Tuning a minibinder against a phage head-tail connector protein

The target is a phage gp6-like head-tail connector protein from Eubacteriales, possibly a single domain of it: MKKEVLMSLLKQDLNRTGVTLDDDYLSALIQAAISRLVRQGIRLENNEEYQILIVGTAAWMYRKRINGEAMPMYLRAMRNDILVSQKMRVVGTYDG

The starting design is a helical minibinder of 64 residues: SEEELREVKNEVKDKNVEELLEDAPELSDKQIEQEIKDIAKSLGLDEKELKKEVKEKLKERRAQ

Predicted starting complex, target first:
């Protein structure tokens, strides 16, 4: 997972492109977002869907600390859909 | 199969509920109710049954 791409996308989401003042904090949020997703049981893959999920989660964590924003439903739905999909693949290989 | 999907959704629901229980000390009752609604909607679950489950688990956690 390329941290430079995630940082760029997070800054774009937060409208902070080109700003470097908060880079250490934003980097920590990306890591916290990854950790939170792993605790839920998600196997992170390197594609656009997982980039959106990580960046969206980090952006939400940033916003909730400032204004108390609840987790957006699109993120919860995306995360749960991915979890269900990954677990269904394991069940489908039951005898293997 | 529909039975396998139901079992998988229940496992995912358990993960979402555990996350909510961990966050609950920082949440108002209104925020907890909204999280329950969102979890149920995202997994196609009965909101009233999920609310009952979460409230029972909150009581257990606080009763120690």

The site is mostly helical. The target offers positive charges at Arg36, Lys64, Arg76, Arg79 and Lys87, polar groups at Gln40 and Asn80, and greasy surface at Met73, Leu83, Val84, Met88 and Val91, with a loop running from Gly68 to Met71. The binder meets it with its first two helices.

Every structure and every verdict on binding here is computed, not measured. Each mutant is compared with the baseline, the best design so far.

Q: What happens on changing the binder's isoleucine 39 to tyrosine?

A: The mutant underperforms in silico. Ile39, on the second helix, rests against the target's Arg76, whereas tyrosine only grazes Arg76 and Arg79. The binder's Asn16 also switches its hydrogen bond from Arg76 to Arg79. Despite a new salt bridge from binder Asp38 to Arg76, the ring seems to suit this spot less well than a compact branched side chain.

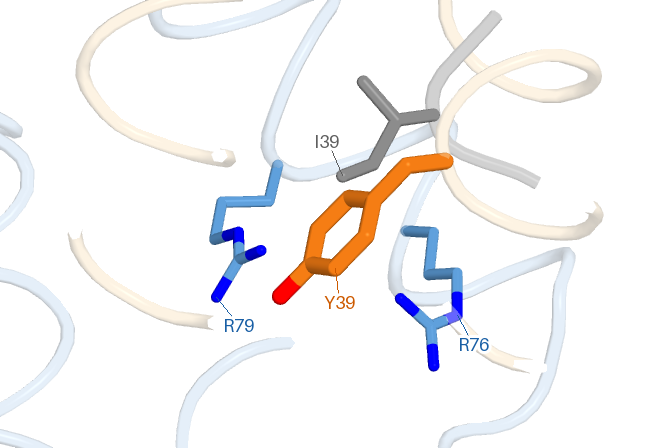
Isoleucine 39 to tyrosine beside Arg76 and Arg79, with the old side chain gray, the new one orange and target residues blue. Dashes in these pictures mark polar contacts in a single prediction; the text goes by what most predictions agree on, which may be fewer bonds.

Q: How about glutamate 11 to tryptophan, on the first helix?

A: This is computed to be unfavorable. Glu11 forms a salt bridge with the target's Lys87. Tryptophan lies against Leu83 and Lys87 instead, and the binder's Val12 loses touch with that lysine. The added greasy contact apparently does not repay the lost charge pair.

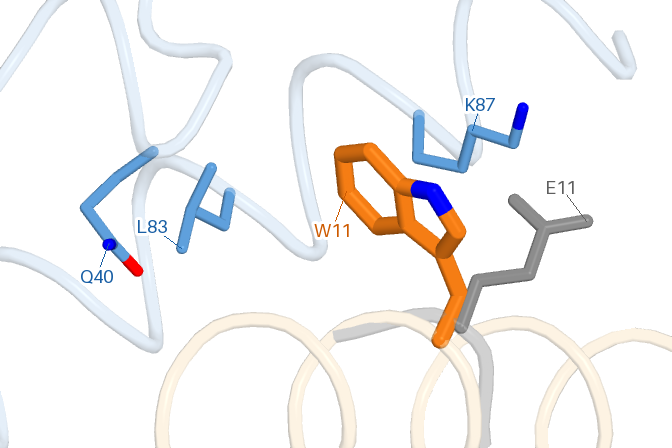
Glutamate 11 to tryptophan, with target Gln40, Leu83 and Lys87.

Q: What does asparagine 16 to glutamine do?

A: It underperforms in silico. Both amides hydrogen-bond to the target's Arg76 and Asn80, but with glutamine the binder's Val12 loses Asn80 and Val84, and its Ile39 loses Arg76. Accommodating one extra carbon probably disturbs the surrounding fit.

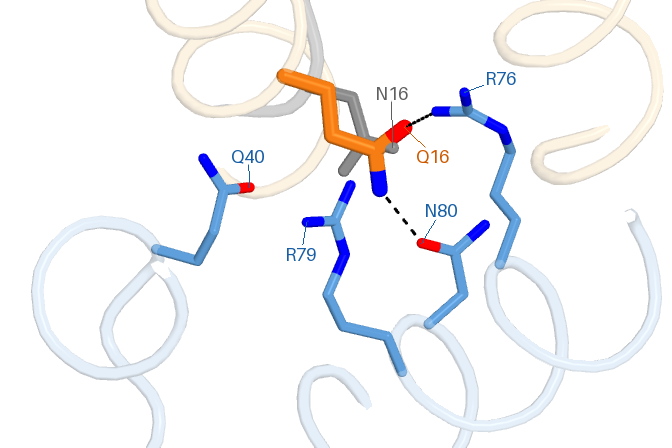
Asparagine 16 to glutamine, with target Gln40, Arg76, Arg79 and Asn80.

Q: What about leucine 5 to alanine together with glutamate 19 to glutamine?

A: The pair is computed to be strongly unfavorable. Leu5 leans on the target's Met88, which alanine scarcely reaches. Glu19 makes salt bridges to the target's Arg36 and Arg79, and glutamine gives up both, gaining a hydrogen bond to Gln40. This mutant alone cannot separate the two losses.

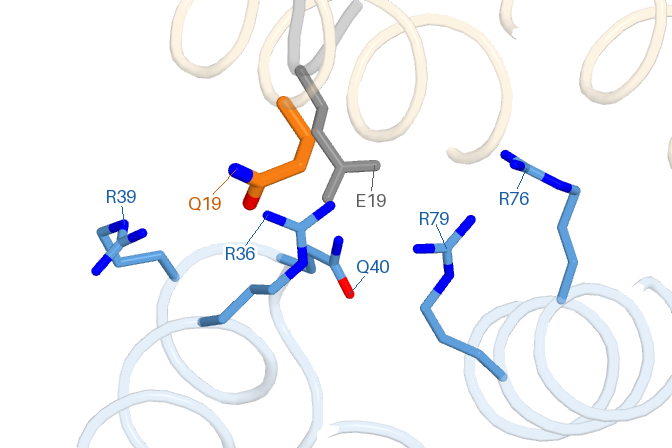
Glutamate 19 to glutamine, with target Arg36, Gln40, Arg76 and Arg79.

Q: And glutamate 35 to aspartate with leucine 58 to methionine?

A: The computed result is about level with the baseline, so neither is kept. On the second helix, the shorter Asp35 preserves the salt bridge to the target's Arg76. Position 58, on the third helix, has no lasting target contact with either side chain.

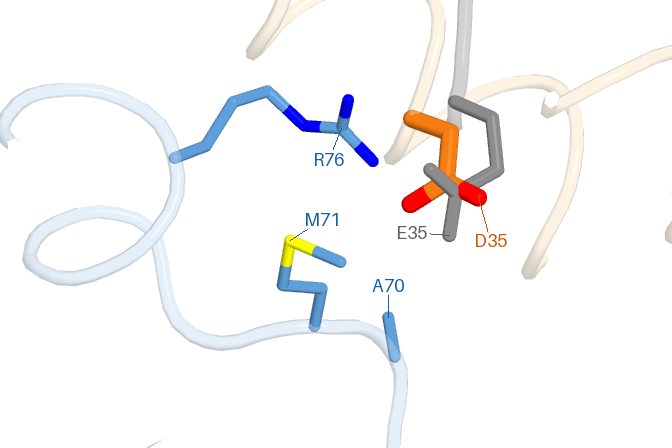
Glutamate 35 to aspartate, with target Ala70, Met71 and Arg76.

Q: How does lysine 15 to arginine fare alongside glutamate 35 to lysine?

A: This mutant underperforms badly in silico, and no reliable bound structure emerges. In the baseline, Lys15 touches the target's Gln40 and shares a backbone hydrogen bond with it, while Glu35 pairs with Arg76. A lysine facing that arginine could be repelled, though the arginine at 15 may also contribute.

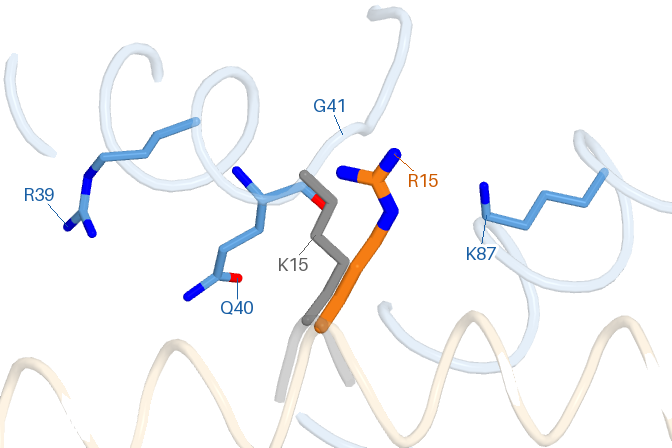
Lysine 15 to arginine, with target Arg39, Gln40 and Lys87.

Q: What does glutamate 19 to glutamine do by itself?

A: Alone, it is computed to be strongly unfavorable. The salt bridges to the target's Arg36 and Arg79 again give way to a hydrogen bond with Gln40, and the binder's Asn16 and Ile39 both lose Arg76. Glutamine has nearly the shape of glutamate, so the charge is probably what matters. This is enough to account for the earlier double mutant, leaving the effect of alanine at 5 unknown.

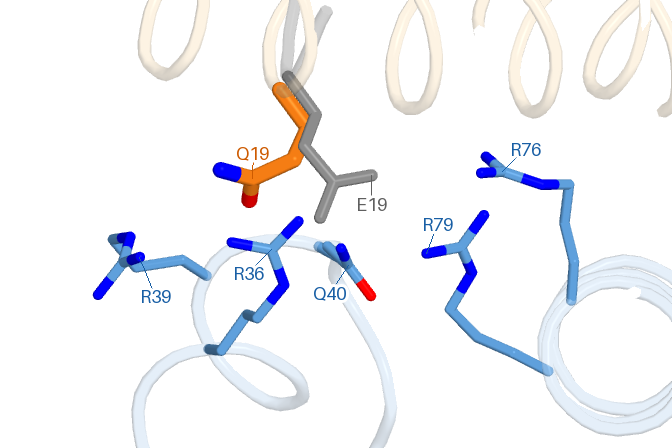
Glutamate 19 to glutamine as a single mutation, with target Arg36, Gln40 and Arg79.

Q: What comes of valine 8 to glutamine plus glutamate 35 to phenylalanine?

A: Together they underperform by a wide margin in silico. Val8 nestles among the target's Val84, Lys87 and Met88, and the polar glutamine loses Val84. Phenylalanine still touches the target's Arg76 but offers neither a salt bridge nor a side-chain hydrogen bond. Either mismatch could be responsible.

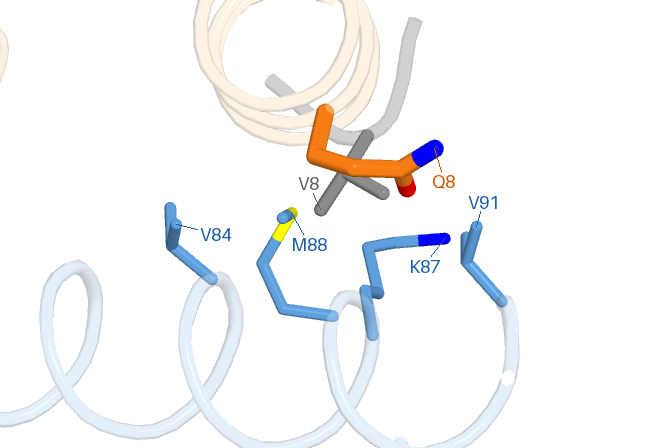
Valine 8 to glutamine, with target Val84, Lys87, Met88 and Val91.

Q: What is the effect of leucine 43 to threonine?

A: The mutation is computed to be very unfavorable. Leu43, on the second helix, sits against the target's Asn80, and the shorter threonine only brushes it. The binder's Asn16 gains hydrogen bonds to the target's Gln40 and Arg79, but these do not appear to replace leucine's close fit.

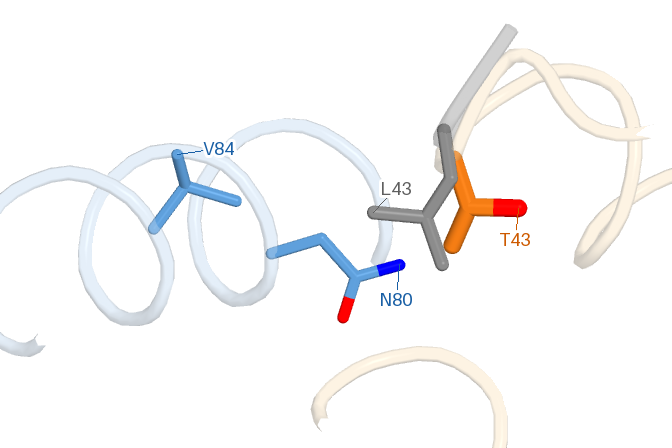
Leucine 43 to threonine, with target Asn80 and Val84.

Q: How about glutamate 4 to lysine with aspartate 23 to glutamate?

A: This mutant outperforms in silico and becomes the baseline, carrying both mutations forward. Position 4 shifts its contact from the target's Val91 to Met88. Asp23 forms a salt bridge with the target's Arg36, and the longer glutamate keeps it while also reaching Lys64. That extra charge pair is a plausible explanation, but neither mutation is tested alone.

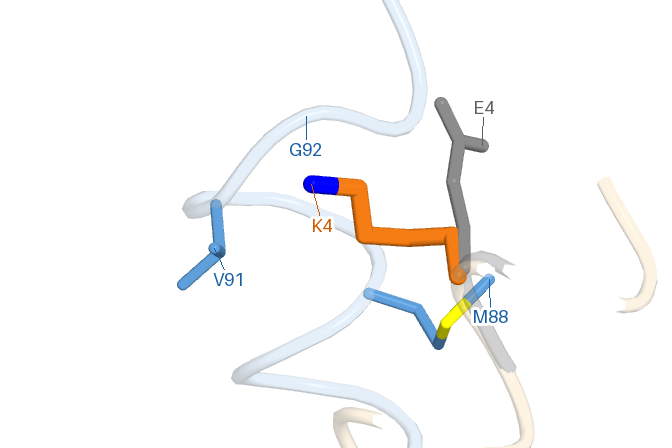
Glutamate 4 to lysine, with target Met88 and Val91.

Q: What happens with asparagine 16 to tyrosine?

A: It is computed to be highly unfavorable, and the complex cannot be modelled with confidence. Asn16 links the target's Arg76 and Asn80 through hydrogen bonds. A large ring probably cannot reproduce these in a space where even glutamine disturbs its neighbors.

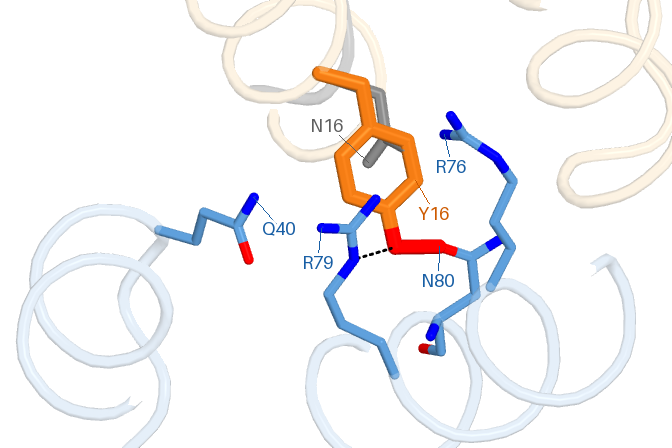
Asparagine 16 to tyrosine, with target Arg76, Arg79 and Asn80.

Q: And leucine 43 to tyrosine?

A: The mutant underperforms severely in silico, with no trustworthy placement on the target. Tyrosine may be too bulky for leucine's spot against the target's Asn80. Taken with threonine, this suggests a need for a medium-sized hydrophobic side chain.

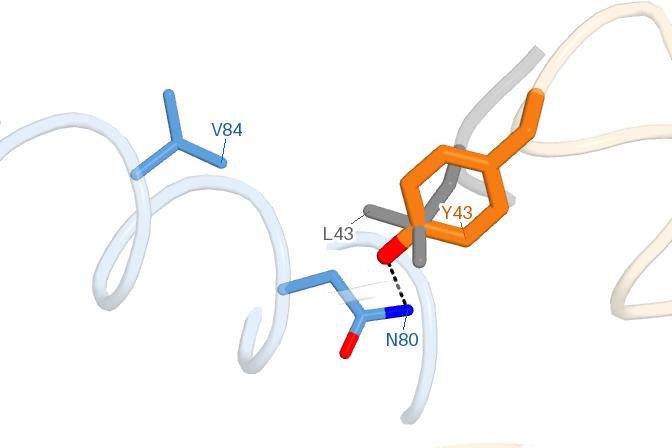
Leucine 43 to tyrosine, with target Asn80 and Val84.

Q: What about asparagine 16 to alanine?

A: This too is computed to be strongly unfavorable, leaving the binding arrangement uncertain. Alanine is too small to crowd anything, but it lacks the amide that bonds to the target's Arg76 and Asn80. Across all three substitutions, the position appears to need both asparagine's polar group and its length.

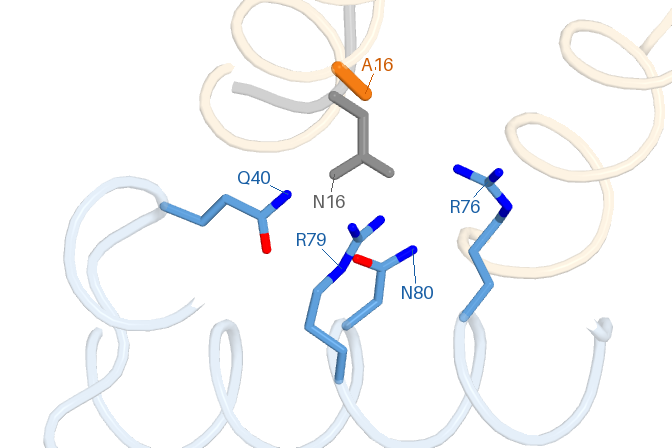
Asparagine 16 to alanine, with target Arg76, Arg79 and Asn80.

Q: What does glutamate 35 to glutamine do?

A: It outperforms in silico and joins the baseline. The salt bridge to the target's Arg76 becomes a hydrogen bond, and Gln35 also touches Ala70 and bonds to the backbone of Met71. Unlike a carboxylate, an amide can donate hydrogen bonds as well as accept them, which may suit this spot beside the loop.

Elsewhere, the binder's Glu19 picks up a salt bridge to Arg76, its Glu26 pairs with Lys64, and its Gln31 bonds to the backbone of Gly68. The same acid-to-amide swap that is costly at 19 helps here, perhaps because another acid takes over the arginine.

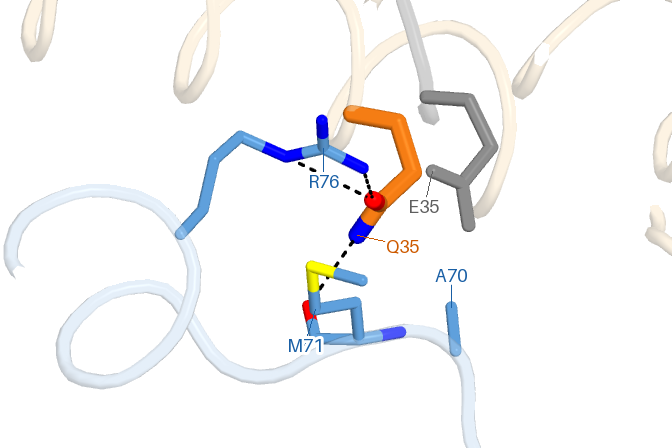
Glutamate 35 to glutamine, with target Ala70, Met71 and Arg76.

Q: How does glutamate 19 to phenylalanine fare with lysine 41 to arginine?

A: The combination is computed to be unfavorable. Glu19 now makes salt bridges to the target's Arg36, Arg76 and Arg79, and phenylalanine trades them for contact with the target's Arg39 and Gln40. Position 41 touches the target's Met73 either way. The missing charge is the likelier cause, in keeping with the glutamine result at 19.

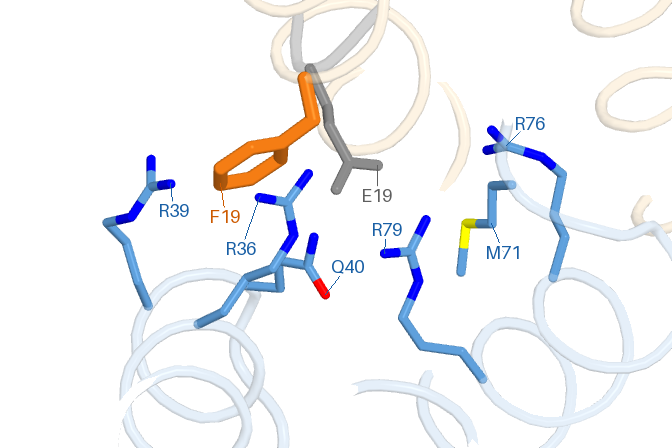
Glutamate 19 to phenylalanine, with target Arg36, Arg39, Gln40, Arg76 and Arg79.

Q: What about glutamate 26 to alanine with leucine 27 to phenylalanine?

A: In silico there is little difference, and the baseline stands. Alanine drops the salt bridge to the target's Lys64. Phenylalanine, in the binder's loop, keeps leucine's contact with the target's Ala70 and adds one with Lys64. The effects may cancel, or both may be small.

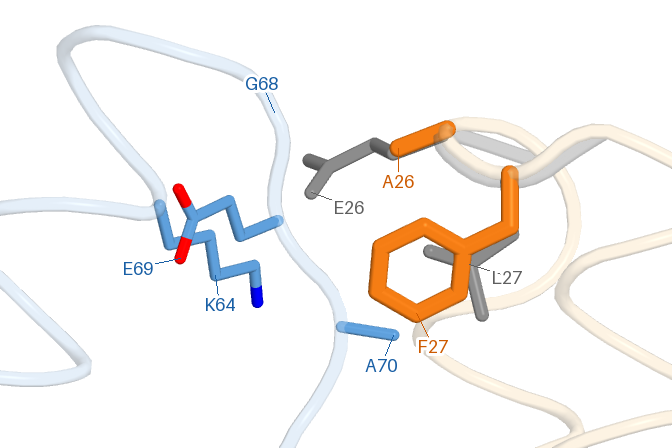
Glutamate 26 to alanine and leucine 27 to phenylalanine, with target Lys64, Glu69 and Ala70.

Q: What happens with lysine 30 to glutamate?

A: It is computed to be roughly neutral and is not kept. Neither side chain at this second-helix position holds a contact with the target, which probably explains why reversing the charge matters so little.

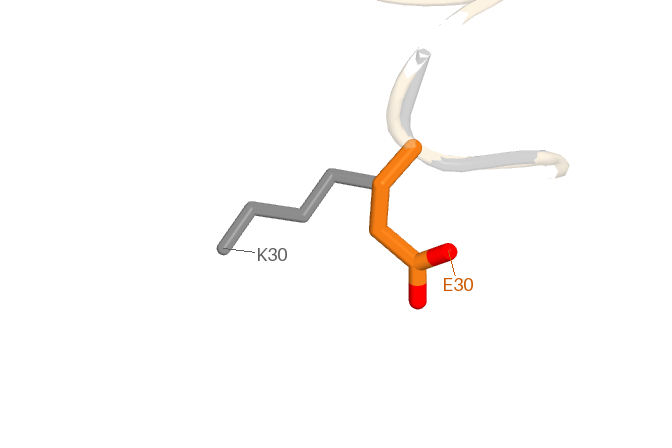
Lysine 30 to glutamate, with no target residue near enough to draw.

Q: And serine 1 to histidine with leucine 5 to isoleucine?

A: The pair underperforms in silico. Before and after, position 1 only skims the target's Met88 while position 5 rests on it. The contacts do not explain the decline.

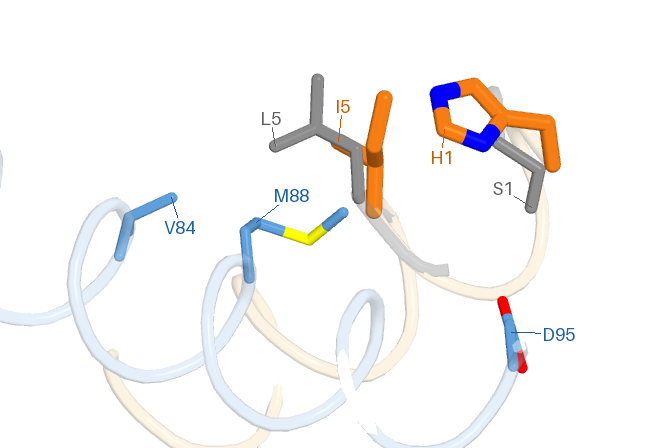
Serine 1 to histidine and leucine 5 to isoleucine, with target Val84, Met88 and Asp95.

Q: What comes of valine 12 to aspartate plus leucine 27 to tryptophan?

A: This is computed to be strongly unfavorable, and no dependable complex is predicted. Val12 fits among the target's Asn80, Leu83, Val84 and Lys87, where burying a charge is likely to be costly. Tryptophan might also crowd the target's Ala70, so the cause remains open.

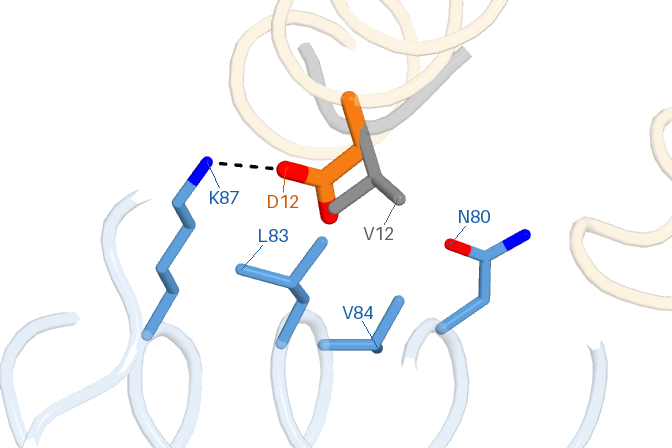
Valine 12 to aspartate, with target Asn80, Leu83, Val84 and Lys87.

The best design carries glutamate 4 to lysine, aspartate 23 to glutamate and glutamate 35 to glutamine. It far outperforms the start in silico, with a confidently predicted interface in which Lys4 lies against the target's Val91. Its sequence is: SEEKLREVKNEVKDKNVEELLEEAPELSDKQIEQQIKDIAKSLGLDEKELKKEVKEKLKERRAQ

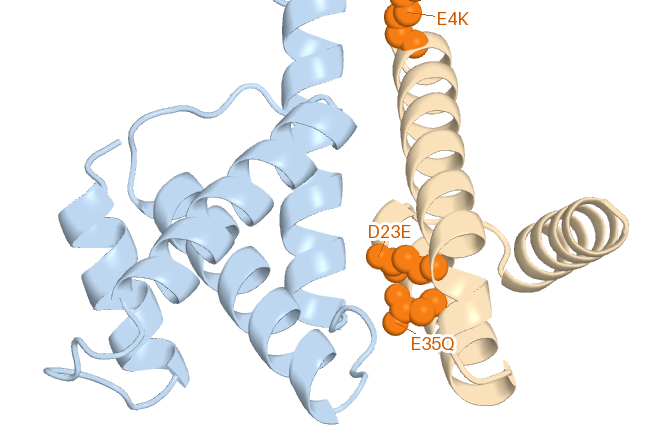
The final complex, with the target pale blue, the binder pale orange and the mutated side chains as orange spheres.

So what does this target want? The predictions favor acids on the binder's first helix that reach the target's positive charges: Glu19 for Arg36, Arg76 and Arg79, Glu11 for Lys87, and probably Glu23 for Arg36 and Lys64. They favor amides at two positions, Asn16 between the target's Arg76 and Asn80, and Gln35 beside Arg76 and the loop.

They also favor modest hydrophobic side chains, with Ile39 against the target's Arg76 and Leu43 against Asn80. The binder's Leu5, Val8 and Val12 cover the patch around Val84 and Met88, though they are only changed in double mutants. The predictions argue against removing the charge at 19, resizing the side chain at 16 or 43, and placing large aromatic rings at 11, 16, 39 or 43.